Designing a minibinder against ribonuclease VapC

The target is ribonuclease VapC from Gammaproteobacteria: MESYLLDTNVISRLIDRNDPQHMACKAAVETLIKKSARVCLAPQVLFEFWAVATRPAVNNGLGWTPQITNTHVQSLRKLFAVPSDTPRLLDEWQTLVTRFDVCGKRAHDARLAAFMRIHGIVYLLTLNGRDFQGWGLNVREPETLLN

The starting design is a 70-residue helical minibinder: SKEQELANQLKEKIKEVIKEEGVDPKNHFEVKLLIMHFGIKWLVEEGLTVEEVSRVQDEVFQWVQEKLAQ

Here is the predicted structure of the unmutated complex.
């Protein structure tokens, strides 16, 4: 059984029907569900989604209030498995960032990679696959997945 | 109750959207996304709390499963 983690940029397109990539992200997740794949979010993805959702629309956010955002987060937790962060996450992250000489903003991507390793999540579905290259992750983008 | 009235109105809206857009009602994932899209902001604007919205969402999600199971 394949397991997928959805990146924040996929979730925000799923929620925003007006986004140009909404249909591609929706179709990709539908494909995974039809295959009976395990589709997961990380707590980190929900934290990041909150930041994107509550950011003003003029700054490429959704412009939502915290109340509306919270309701969406609750609904996302109903739609997808959300495995917990565990005490091992810090150690696994530290192993990854030192092993691969991770710098700067990529430290946050390494945390997501560490989460995947702890939970045995095999694939990452993301619109920015380049951000995760070189770490031994199996990265998929929505449009390449649809075929 | 207000929650039940709003839940019923949301179900009717979702049936309209399914018909208009040709959505397969057995595609529960897509239908639940529609429920979120048309429902959450509207329910908050009607004055429901986060807990009340969650209860309405649970009822409407359950309705999706029961309707397609019949």
């Amino acid at each position: 059984m394949e397991s997928y983690l959805l990146d924040t940029n996929v979730i925000s397109r799923l929620i925003d029907r007006n986004d140009p990539q909404h249909m591609a992200c929706k179709a990709a997740v539908e494909t995974l569900i039809k295959k009976s794949a395990r589709v997961c979010l990380a707590p980190q993805v929900l934290f990041e989604f909150w930041a994107v959702a509550t950011r003003p629309a003029v700054n490429n956010g959704l412009g939502w209030t915290p109340q509306i955002t919270n309701t969406h987060v609750q609904s996302l937790r109903k739609l997808f498995a959300v495995p917990s962060d565990t005490p091992r996450l810090l150690d696994e992250w530290q192993t990854l960032v030192t092993r691969f000489d991770v710098c700067g903003k990529r430290a946050h991507d390494a945390r997501l990679a560490a989460f995947m390793r702890i939970h045995g999540i095999v694939y990452l579905l993301t619109l920015n696959g380049r951000d995760f290259q070189g770490w031994g992750l199996n990265v998929r983008e929505p449009e390449t997945l649809l075929n | 109750s207000k929650e039940q009235e709003l839940a019923n109105q949301l179900k009717e809206k979702i049936k309209e959207v399914i018909k208009e857009e040709g959505v397969d009602p057995k595609n529960h994932f897509e239908v639940k996304l529609l429920i979120m899209h048309f429902g959450i902001k509207w329910l908050v604007e009607e004055g429901l709390t986060v807990e009340e919205v969650s209860r309405v969402q649970d009822e409407v999600f359950q309705w999706v499963q029961e309707k397609l199971a019949q």

The site spans two stretches of the target. One includes L14, the loop residue R17 and a helical face from K26 to I33. The other runs from W64 along a helix bearing I68, T71, S75, K78 and L79 to F80. The binder's second helix lies across both, while its third meets the T71 to L79 segment.

All structures and binding effects here are computed rather than measured. Each variant is made from the best design so far, the baseline, and its swaps carry forward only if it improves on that design.

Following V44→I, the target is predicted to be bound about as well as by the starting design. The binder's valine rests against target I68, and isoleucine also reaches Q67, but the extra methyl group brings no evident benefit.

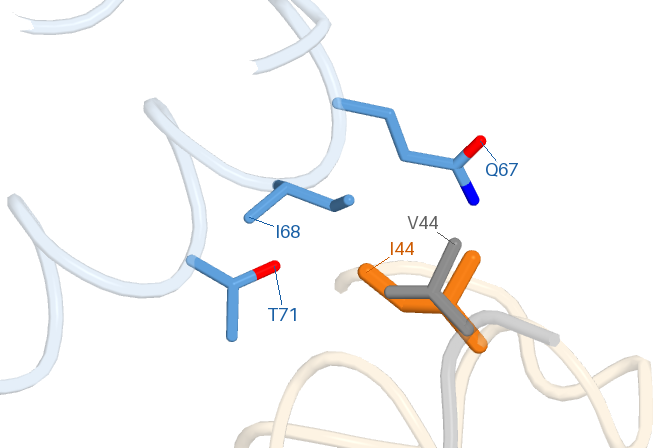
V44→I near target Q67, I68 and T71, with the old side chain gray, the new one orange and target residues blue. Dashes in these pictures mark polar contacts in a single prediction; the text counts only contacts that most of the models share.

D58→Y weakens predicted binding. The aspartate on the binder's third helix forms a salt bridge with target K78, which tyrosine only grazes. Binder Q57 also loses its hydrogen bond to target S75, and binder F61 its contact with K78, so the cost may extend beyond the charge pair.

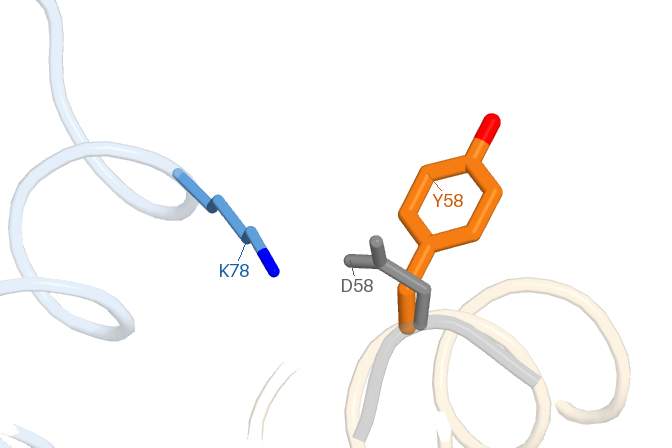
D58→Y beside target K78.

For the L34→A variant, computed binding is far weaker than the baseline's. Binder L34 only brushes target R17, yet with alanine the binder cannot be placed reliably. So slight a contact does not explain the loss; the leucine may instead support the binder's own fold.

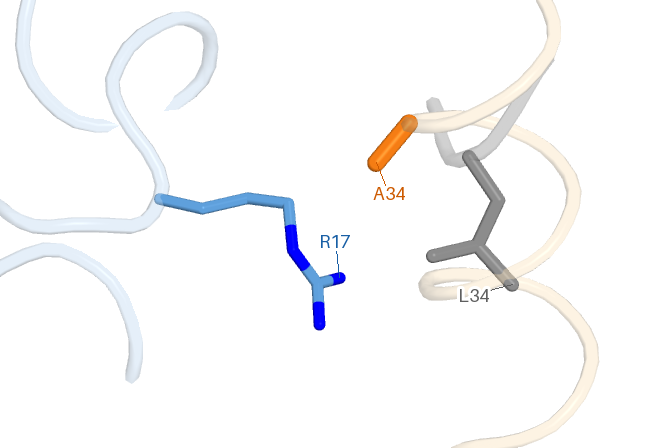
L34→A laid onto the earlier design's pose, near target R17.

With L34→F in place, the modelled binder falls far short of the baseline. The ring makes no lasting target contact, although binder H37 gains a hydrogen bond to the target's L14 backbone. Since smaller and larger side chains both do badly, I suspect this position needs leucine's particular shape.

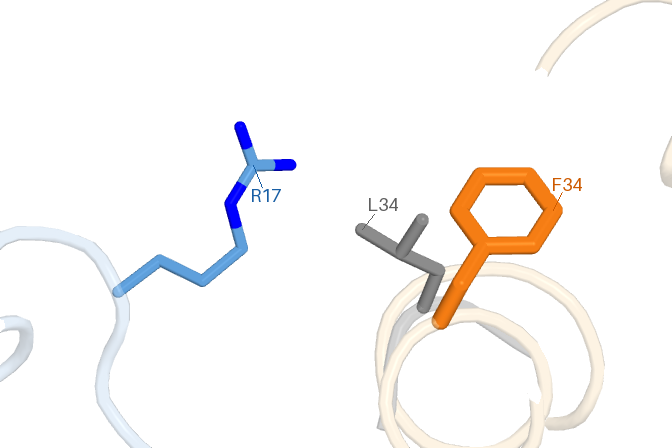
L34→F near target R17.

Following I40→T, the target is expected to be held about as well as by the baseline. Threonine sits against target T71 and H72 just as isoleucine does, while nearby contacts shift. This fairly polar patch seems to accept either branched side chain.

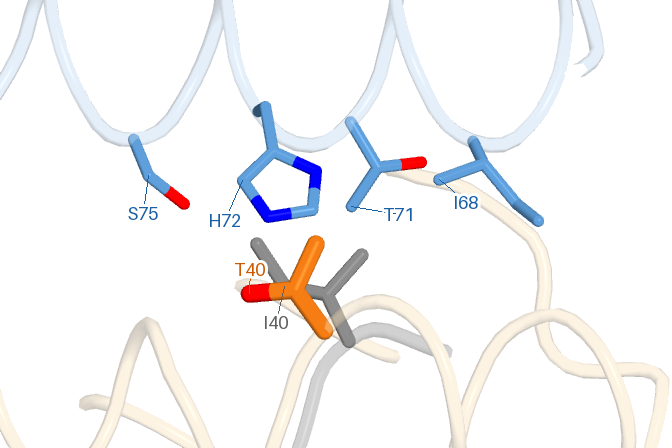
I40→T among target I68, T71, H72 and S75.

M36→I + K41→I strengthens predicted binding and becomes the baseline. Binder I36 keeps methionine's contacts with target S75 and L79 but gives up L76. At binder position 41, lysine lies against target I68, whereas isoleucine also reaches W64. Replacing a charge with a hydrocarbon beside those nonpolar residues plausibly helps, though neither swap is tested alone.

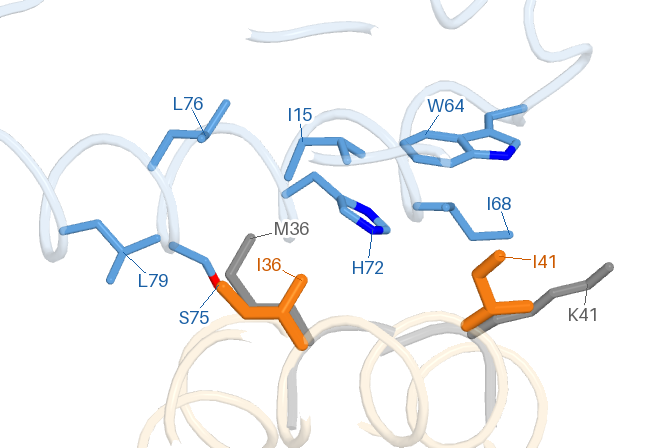
M36→I + K41→I with target residues including W64, I68, S75, L76 and L79.

For the F38→Y variant, computed binding is stronger than the baseline's, and the swap is kept. Phenylalanine leans on target R17, while tyrosine hardly meets it in this model, so the contacts do not explain the gain. A hydroxyl may simply suit the polar surroundings of an arginine.

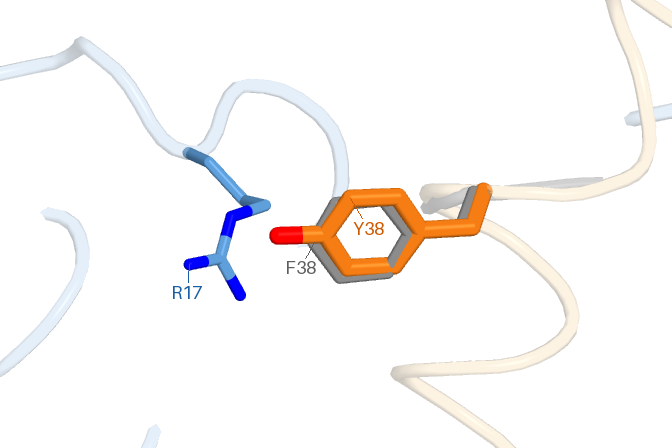
F38→Y beside target R17.

With H37→N in place, the binder is predicted to underperform the baseline. Asparagine retains histidine's contact with target R17 and adds hydrogen bonds to the backbone of target L14 and I15. Meanwhile, binder F29 comes off target L14, and binder V50 trades packing against target Q74 for a backbone hydrogen bond. The new bonds may not repay the lost packing in this setting.

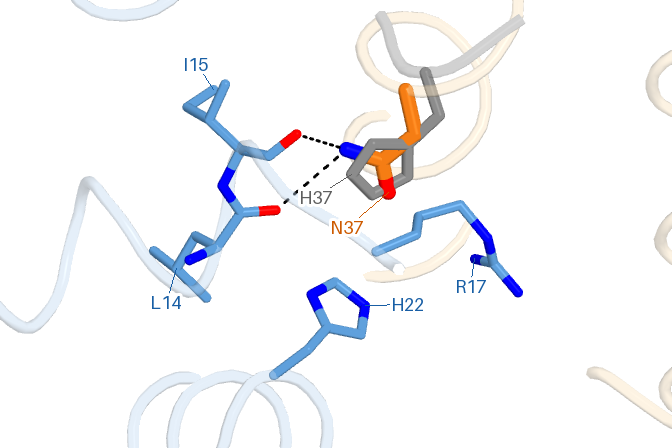
H37→N near target L14, I15, R17 and H22.

Following F29→M + L34→Y + V50→I, the target is predicted to be bound far more weakly, with no reliable placement of the binder. In the baseline, binder F29 covers a largely nonpolar patch around target L14, V29, I33 and F80, and binder V50 meets target T71 and Q74. Another aromatic at position 34 is suspect, but any of these swaps could contribute.

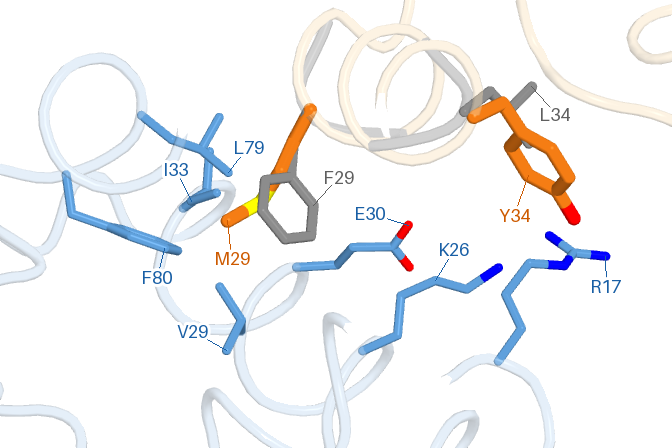
F29→M + L34→Y laid onto the earlier design's pose, with target residues including R17, V29, I33 and F80.

V50→Y greatly weakens modelled binding. Valine fits against target T71 and Q74, whereas tyrosine lies against Q67 and N70 instead, and binder I41 loses target W64. The ring is probably too bulky for the valine's seat and disturbs the neighboring packing.

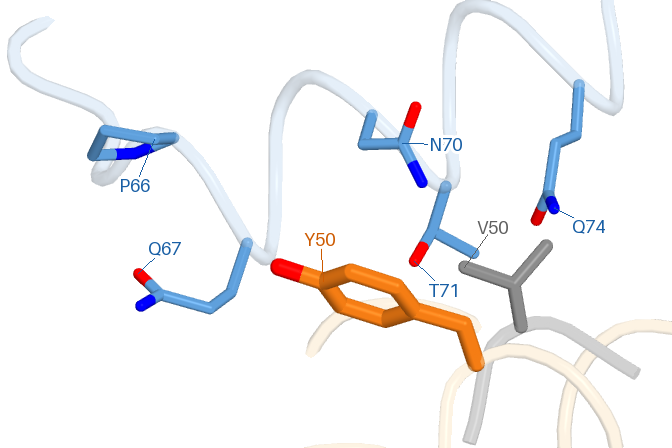
V50→Y near target Q67, N70, T71 and Q74.

For the E21→Y + I36→T + V50→L variant, predicted binding is far weaker than the baseline's. Tyrosine gives up binder E21's salt bridge to target R17 and finds no stable partner. Threonine only skims the target, where isoleucine sat against S75 and L79. Leucine still meets target T71 and Q74, so the visible losses lie with the other swaps, although the blame cannot be divided.

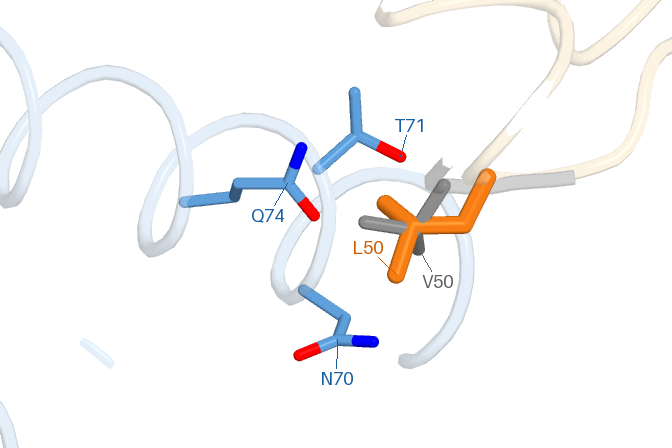
V50→L beside target N70, T71 and Q74.

With F29→L + S54→D + D58→Q in place, the binder is expected to roughly match the baseline. Leucine keeps target V29, E30 and I33 but misses L14 and F80. The salt bridge to target K78 moves from binder position 58 to 54, where serine had offered a hydrogen bond. The acid may work from either helical turn, though gains and losses could be cancelling.

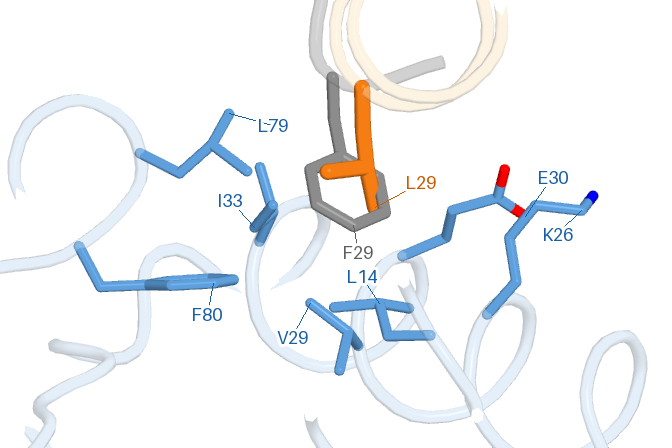
F29→L with target residues including L14, V29, E30, I33 and F80.

Following K32→E + V50→I + Q57→L, the target is predicted to be bound much less well. Binder residue 32 still touches target L79 despite its reversed charge, and I50 exchanges target T71 for N70. Leucine cannot make binder Q57's hydrogen bond to target S75. That loss and crowding at position 50 are both plausible causes.

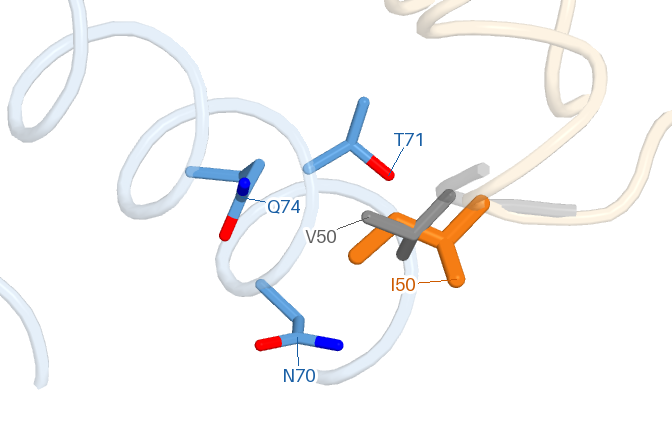
V50→I beside target N70, T71 and Q74.

H37→N + I40→V + Q57→E strengthens computed binding, and all three swaps enter the baseline. Binder N37 keeps target R17 and hydrogen bonds to the L14 backbone, while V40 preserves the contacts with target T71 and H72. Binder E57 retains glutamine's hydrogen bond to target S75 and adds a salt bridge to K78. That charge pair is an attractive explanation, but it is not isolated. Notice that H37→N was unfavorable alone, so its companions either outweigh it or change its effect.

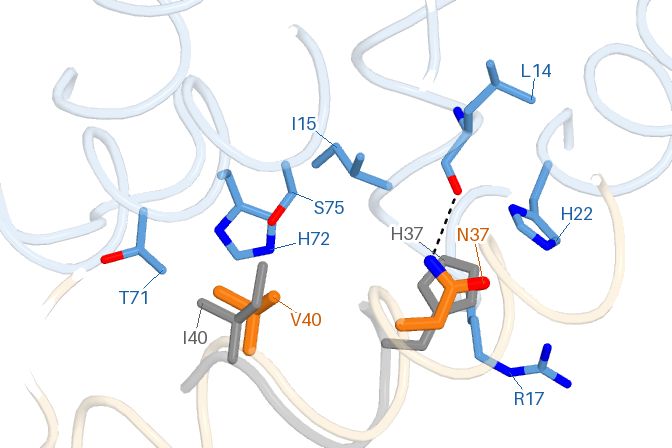
I40→V + H37→N with target residues including L14, R17, T71 and H72.

For the I36→L + N37→P + D58→S variant, predicted binding is far weaker than the baseline's, and no dependable complex emerges. Proline probably disrupts the binder's second helix, and serine cannot replace D58's salt bridge to target K78. The effect of leucine, where isoleucine met target S75, cannot be separated from these.

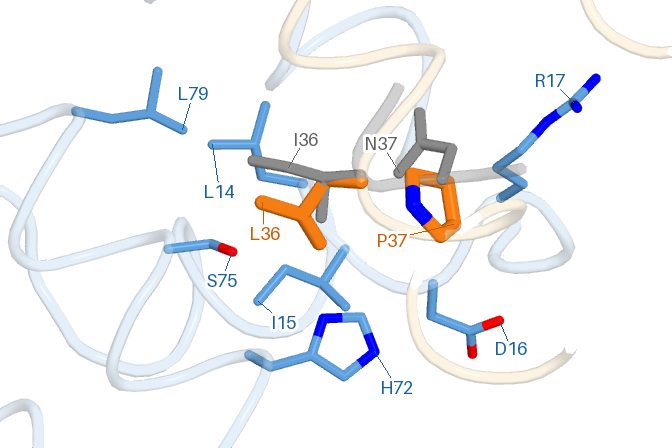
I36→L + N37→P with target residues including L14, R17, S75 and L79.

With F29→V + I41→K + L48→Y in place, the modelled binder falls far below the baseline, and its position on the target is uncertain. Valine is probably too short to span target V29, I33, L79 and F80 as F29 does, and lysine returns a charge beside target W64 and I68. Binder L48, in a loop, only grazes target Q67, so the tyrosine's part is unclear.

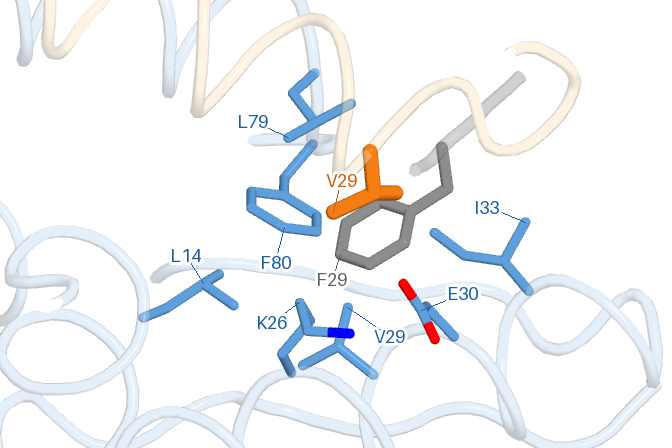
F29→V with target residues including V29, I33, L79 and F80.

The best design carries M36→I + H37→N + F38→Y + I40→V + K41→I + Q57→E. Its interface is confidently modelled, and it is predicted to bind far better than the start: SKEQELANQLKEKIKEVIKEEGVDPKNHFEVKLLIINYGVIWLVEEGLTVEEVSRVEDEVFQWVQEKLAQ

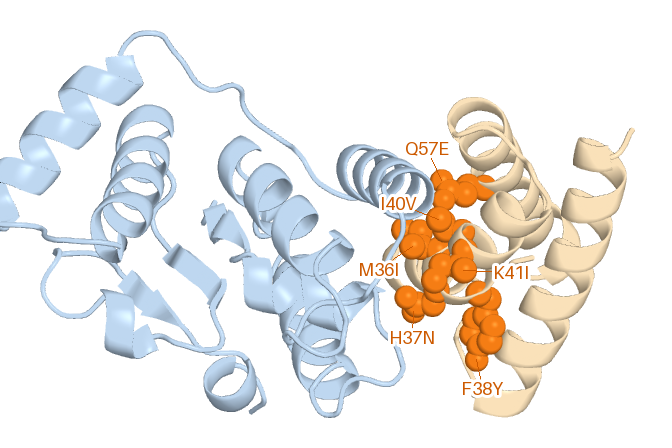
The final complex, with the target pale blue, the binder pale orange and side chains that differ from the start as orange spheres.

The predictions favor a binder whose second helix covers the target's nonpolar patches. That means a large hydrophobic residue at binder position 29 against target V29, I33 and F80, and isoleucine at 41 against target W64 and I68. Between them, binder I36 meets target S75, and position 40 tolerates modest branched side chains against target T71 and H72.

They also favor polar partners for the target's basic residues. Target K78 takes acids at binder positions 57 and 58 and hydrogen bonding from S54, with E57 also engaging target S75. Target R17 pairs with binder E21, lies against N37 and, in the final model, hydrogen bonds to Y38.

Binder L34 and the small V50 are best left alone, since every variant that changes either is predicted to bind far worse. The predictions also argue against removing a salt bridge without replacing it and, on the evidence of combined swaps, against proline in the second helix or lysine at position 41.